# Substitutions in a minibinder against a clostridial DUF4180 protein

A tryptophan, projecting its broad indole ring from a helix, marks the binding site on this DUF4180 domain-containing protein from Clostridium. The starting design, a 79-residue minibinder, meets the site with its second and fourth helices. The structures are computed rather than measured, so every effect on binding is a prediction.

Target sequence: MKYNVVEKLNKKYLEFNGASNEQIKSEQDSLDIISSCWESDVYNVLLHEEILSDDFFNLRTKLAGMILQKFINYRIKMVIVLNNEDRVNDRFREMMLESNKGKALGVFMDKSEAENWLLDIK

Starting binder: NMSEEEIAEKLKKAVEKIGPQMTGFIVDLLKTEEGREIAEGILKLVDKVSSEEFKKIMRKLLKEKKKDPKKVKIILRNQ

In silico complex, binder last:
Amino acid sequence: MKYNVVEKLNKKYLEFNGASNEQIKSEQDSLDIISSCWESDVYNVLLHEEILSDDFFNLRTKLAGMILQKFINYRIKMVIVLNNEDRVNDRFREMMLESNKGKALGVFMDKSEAENWLLDIK
Amino acid sequence: NMSEEEIAEKLKKAVEKIGPQMTGFIVDLLKTEEGREIAEGILKLVDKVSSEEFKKIMRKLLKEKKKDPKKVKIILRNQ
């Protein structure tokens, strides 16, 4: 899965924007993101919505929860940038609002806001 | 066959050599009976290889996308 290393204020993250046309459809697919982190020695990741399957945004599938737990175990901080607020339903939005208060998963519409949350920039 | 106490000791050493991020892969493997044999094989390396060699082995193991214990065991035996 293709990624870019982005640096902002001497901090780095990996950006996954769907240039490879691959998606994360399963927990196993998230191993590609982990592999990229190990290759780059960077453990902050920004995921554009295009690389996430519809199943990720459907909480009934438990896919988002499984991937989040795996990234917590691998000490990877994750932020998601949504292009369209209609991508998520009210249940996912409730989870987003709570998760954004923590430090493991953030979900934002604005990329600059996502970057600031991911890198702890004020 | 490692005891739980030996596993805990070697996990602590693994964190020191390869970091908590790569050690998470080993912790994941320990969650199943199939993965435990592989995880114990990996943990036996903690005292046998340098930190840099251990990291290279971990990257190779992850790239094999392991649901094939035979391939992982071959990689481990060659270490």
């Amino acid at each position: 899965m293709k990624y870019n290393v982005v640096e902002k204020l001497n901090k780095k993250y990996l950006e996954f924007n769907g240039a490879s046309n691959e998606q994360i459809k399963s927990e196993q697919d998230s191993l590609d993101i982990i592999s990229s982190c190990w290759e780059s020695d960077v453990y902050n990741v920004l995921l554009h919505e295009e690389i996430l399957s519809d199943d990720f945004f459907n909480l009934r599938t438990k896919l988002a929860g499984m991937i989040l737990q795996k990234f917590i175990n691998y000490r990877i901080k994750m932020v998601i940038v949504l292009n369209n607020e209609d991508r998520v339903n009210d249940r996912f939005r409730e989870m987003m609002l709570e998760s954004n208060k923590g430090k493991a998963l953030g979900v934002f519409m604005d990329k600059s806001e996502a970057e600031n949350w991911l890198l702890d920039i004020k | 066959n490692m005891s739980e106490e030996e596993i805990a000791e070697k996990l602590k050493k693994a964190v020191e050599k390869i970091g908590p991020q790569m050690t998470g892969f080993i912790v994941d493997l320990l969650k199943t009976e199939e993965g435990r044999e592989i995880a114990e094989g990996i943990l036996k390396l903690v005292d046998k290889v340098s930190s840099e060699e251990f990291k290279k082995i971990m990257r190779k193991l992850l790239k094999e996308k392991k649901k094939d214990p035979k391939k992982v065991k071959i990689i481990l035996r060659n270490q």

Each round makes one substitution in the running best, initially the starting design, and is compared with it.

## 1. Q21M

Q21M makes predicted binding much weaker and is discarded. Binder Gln21, in helix 2, lies against target Tyr43, Tyr74 and Arg75. Methionine replaces its polar amide with a thioether, but the variant cannot be placed reliably, leaving the cause unclear.

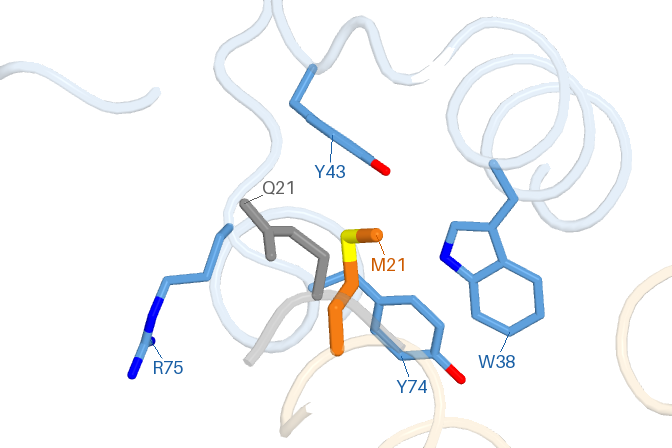
Q21M near target Trp38, Tyr43, Tyr74 and Arg75, with the old side chain gray, the new one orange and target residues blue. Dashes in these pictures mark polar contacts in a single prediction; a bond that most other predictions lack is treated as absent in the text.

## 2. L62A

With L62A, predicted binding is far weaker, and leucine stays. From helix 4, binder Leu62 nestles against target Leu31, Ile34, Ser35 and Trp38. The variant has no dependable pose, probably because a methyl group cannot cover this largely hydrophobic patch.

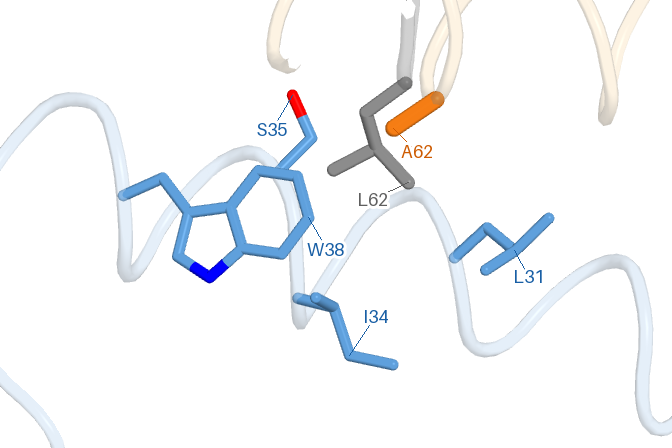
L62A beside target Leu31, Ile34, Ser35 and Trp38.

## 3. Q21Y

Predicted binding is essentially unchanged by Q21Y, so it is not adopted. The tyrosine keeps glutamine's contacts with target Tyr43 and Arg75 but not Tyr74, while binder Arg59 loses contact with target Trp38. The ring appears to fit without adding anything.

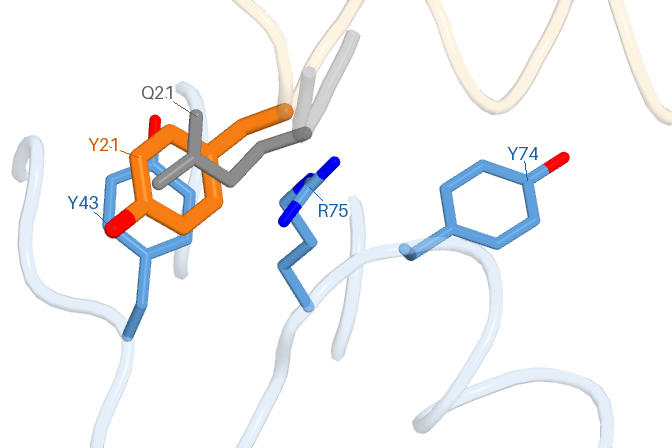
Q21Y beside target Tyr43, Tyr74 and Arg75.

## 4. F25I

F25I gives much weaker predicted binding and is dropped. Binder Phe25, in helix 2, rests against the rings of target Trp38 and Tyr74. The isoleucine variant yields no trustworthy complex, and its shorter, β-branched side chain may be a poor match for these flat surfaces.

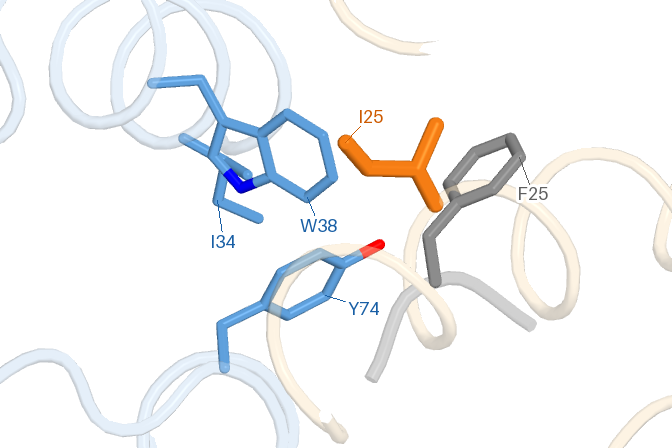
F25I near target Ile34, Trp38 and Tyr74.

## 5. P20G

Predicted binding is weaker with P20G, and proline remains. Binder Pro20, in helix 2, leans on target Arg75, whereas glycine only grazes Asn73 and Arg75. Losing the side chain and loosening the backbone may outweigh a new contact between binder Lys66 and target Leu31.

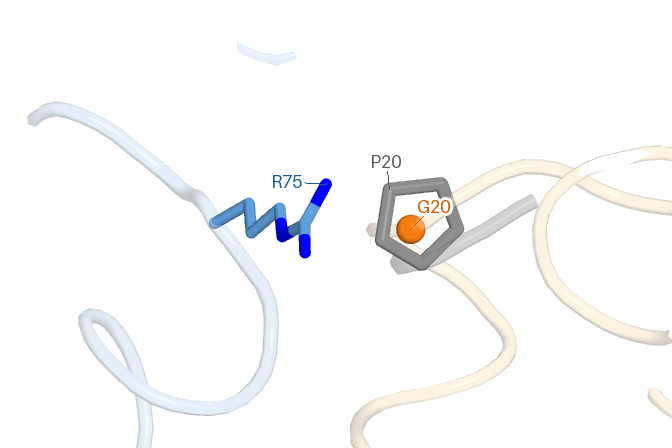
P20G beside target Arg75.

## 6. K67Q

K67Q weakens predicted binding and is set aside. Binder Lys67, in helix 4, has no persistent target contact, and glutamine merely brushes target Gln28. Binder Lys66 gains contact with target Leu31, but binder Pro20 loses its packing against target Arg75, and binder Asp28 its hydrogen bond to target Tyr74. The cost may therefore be indirect.

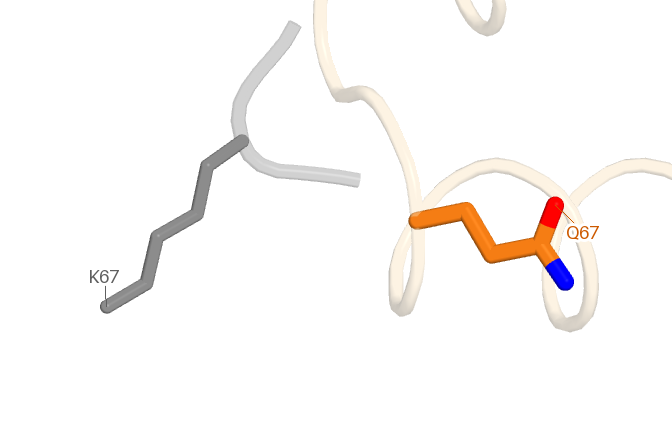
K67Q, with the old binder superimposed on the new pose and no target residue near enough to draw.

## 7. G24A

G24A makes predicted binding much stronger and gives the new running best. Binder Gly24, in helix 2, only skims target Asn73 and Tyr74, while alanine sits firmly against Tyr74. The methyl group probably fills a small gap beside the ring, and alanine's preference for helices may also steady this segment.

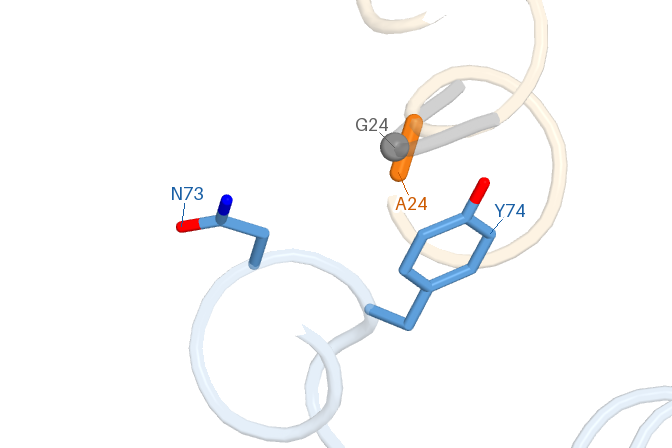
G24A beside target Asn73 and Tyr74.

## 8. Q21R

Q21R leaves predicted binding weaker and is not kept. Like glutamine in the running best, arginine contacts target Tyr43 and Arg75, and it adds a hydrogen bond to the Arg75 backbone. Binder Leu62 also gains contact with target Leu31, and binder Lys66 with target Asp29 and Asp32. These gains do not explain the decline, though a positive charge beside Arg75 may be unfavorable.

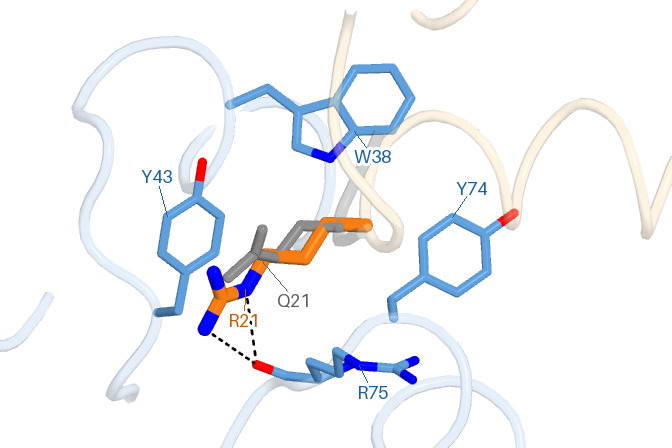
Q21R near target Trp38, Tyr43, Tyr74 and Arg75.

## 9. T23A

Predicted binding is stronger with T23A, which joins G24A in the running best. Neither threonine nor alanine at this helix 2 position touches the target consistently. Elsewhere, binder Lys63 gains a salt bridge with target Glu39, and binder Lys66 settles against target Asp32. Alanine suits a helix better than β-branched threonine, so the benefit may come through the binder's fold.

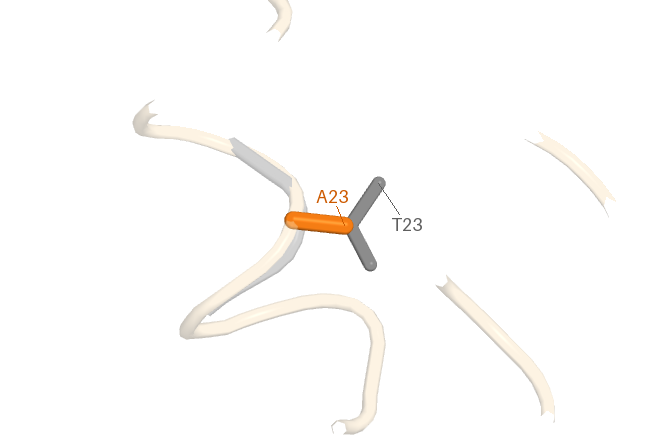
T23A, with no target residue near enough to draw.

## 10. K66Y

Under K66Y, predicted binding becomes far weaker, so lysine is retained. Binder Lys66, in helix 4, lies against target Asp32 and forms a salt bridge with it. Tyrosine instead contacts target Gln28 and Leu31, and binder Arg59 gains a hydrogen bond to the backbone of target Trp38. Neither seems to compensate for the lost charge pair.

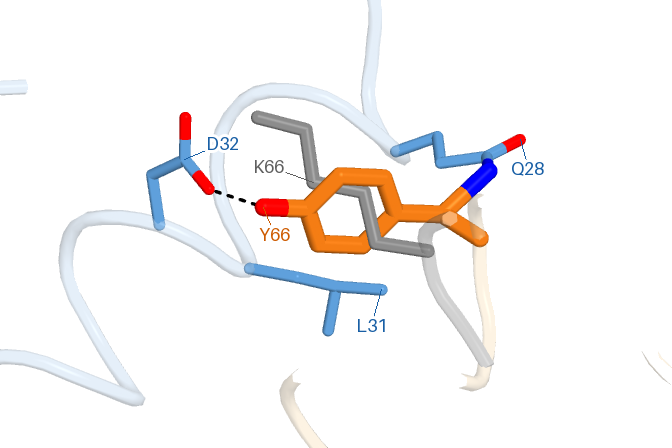
K66Y beside target Gln28, Leu31 and Asp32.

## 11. Q21W

Much weaker predicted binding follows Q21W, and it is discarded. Glutamine's contacts with target Tyr43 and Arg75 give way to an uncertain pose. Size alone is an unlikely explanation, since tyrosine is tolerated here and the slimmer methionine is not.

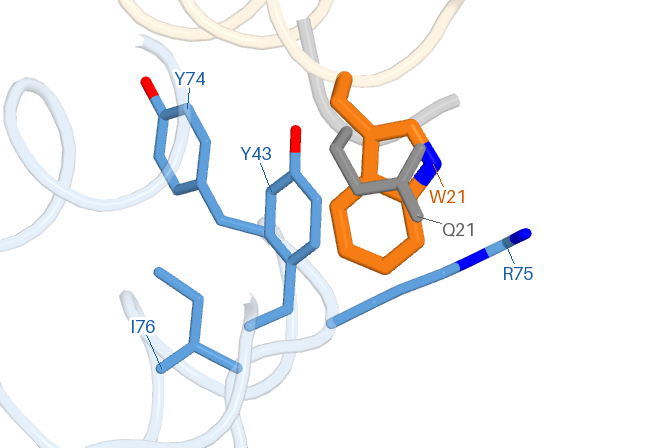
Q21W near target Tyr43, Tyr74, Arg75 and Ile76.

## 12. L62N

L62N also makes predicted binding far weaker and is dropped. Binder Leu62 covers target Ile34, Ser35 and Trp38, while the asparagine variant has no reliable placement. Asparagine is branched like leucine but polar, so together with L62A this suggests a need for hydrophobic bulk.

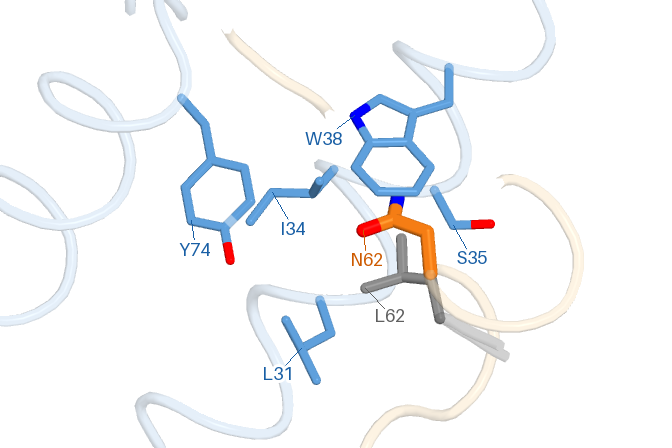
L62N superimposed on the earlier design's pose, near target Leu31, Ile34, Ser35, Trp38 and Tyr74.

## 13. K65Y

K65Y strengthens predicted binding and enters the running best alongside T23A/G24A. Binder Lys65, in helix 4, grazes target Gln28, and tyrosine lightly touches both Gln28 and Leu31. Binder Arg59 gains a hydrogen bond to the backbone of target Trp38, and binder Lys63 now packs against target Glu39. With so little direct contact, the ring may help by adjusting how the helix sits.

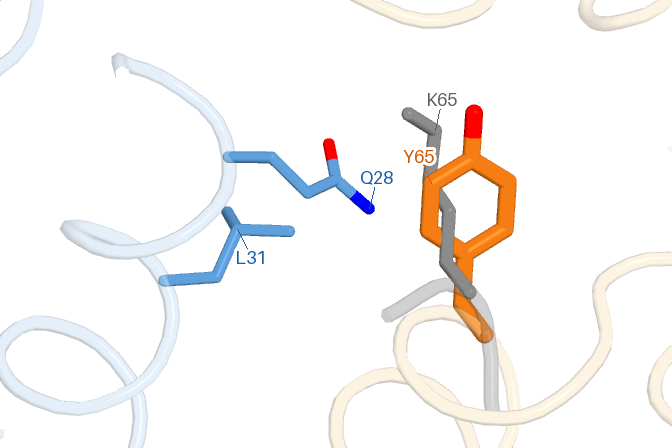
K65Y near target Gln28 and Leu31.

## 14. P20N

P20N leaves predicted binding about level and is not carried forward. Binder Pro20 now only skims target Arg75, and asparagine makes fuller contact with it. Read alongside P20G, this suggests that a side chain is useful here but need not be proline's ring.

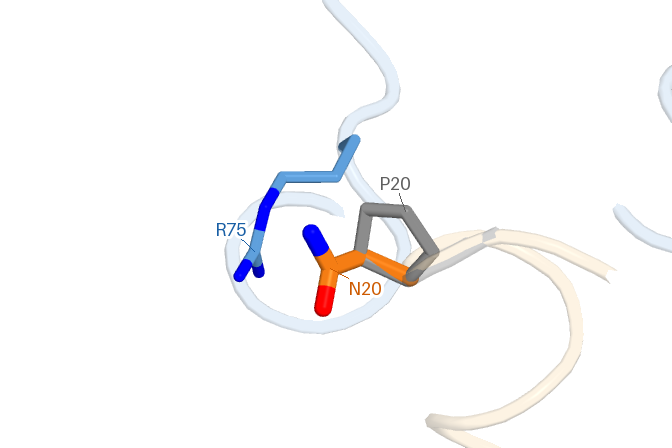
P20N beside target Arg75.

## 15. R59K

Predicted binding holds roughly steady with R59K, and arginine stays. In helix 4, both residues lie against target Trp38 and Glu39, but lysine lacks the hydrogen bond to the Trp38 backbone. Binder Tyr65 meanwhile moves into closer contact with target Leu31. A long, positive side chain seems sufficient at position 59.

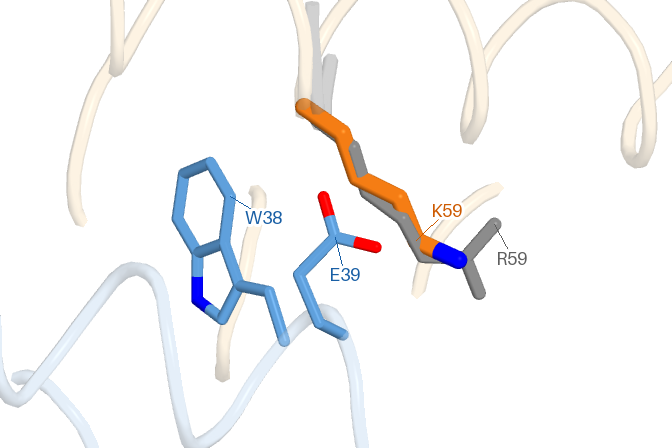
R59K beside target Trp38 and Glu39.

## 16. F25L

With F25L, predicted binding is weaker, so phenylalanine is kept. Leucine still reaches target Trp38 and Tyr74, but binder Arg59 and Lys63 lose their packing against target Glu39. Leucine costs less than isoleucine does in round 4, yet both results suggest that an aromatic ring fits best.

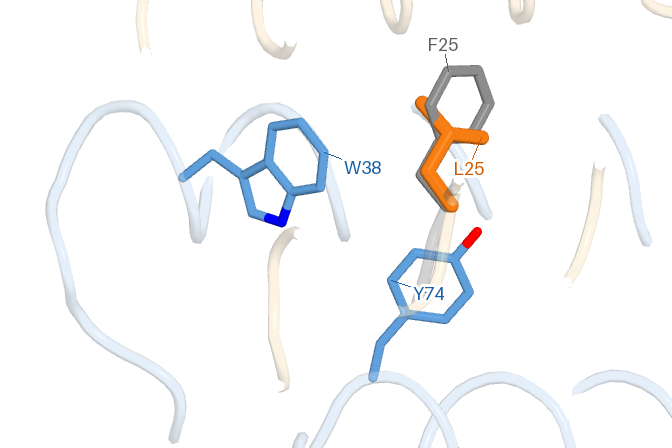
F25L beside target Trp38 and Tyr74.

## Final design and what the site favors

The best design overall is T23A/G24A/K65Y. Its interface is modeled with confidence, and its predicted binding is much stronger than that of the starting design.

Final binder: NMSEEEIAEKLKKAVEKIGPQMAAFIVDLLKTEEGREIAEGILKLVDKVSSEEFKKIMRKLLKEYKKDPKKVKIILRNQ

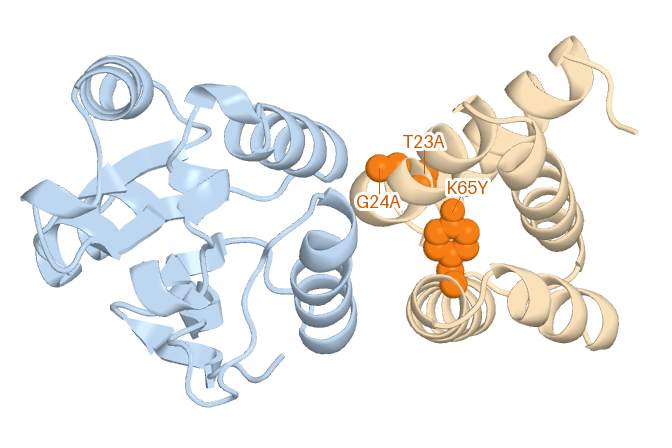
The final complex, with the target pale blue, the binder pale orange and the substituted side chains as orange spheres.

The predictions favor a hydrophobic center around target Trp38, with an aromatic ring at binder position 25 and leucine at 62. Binder Met22 and Met58 also contact this tryptophan but are untested. Target Tyr74 favors alanine over glycine at binder position 24. It also hydrogen-bonds to the untested binder Asp28, which pairs with target Lys70.

Along the acidic edge, the models favor positive side chains on the binder: Lys66 opposite target Asp32, and arginine or lysine at 59 beside target Glu39, which also pairs with binder Lys63. At the binder's periphery they prefer Ala23, Tyr65 and Lys67, probably for indirect reasons. Near target Arg75, binder position 21 accepts glutamine or tyrosine, and position 20 proline or asparagine.

The predictions argue against a small or polar residue at binder position 62, aliphatic replacements at 25, glycine at 20, trading the charge at 66 for a ring, and methionine, arginine or tryptophan at 21.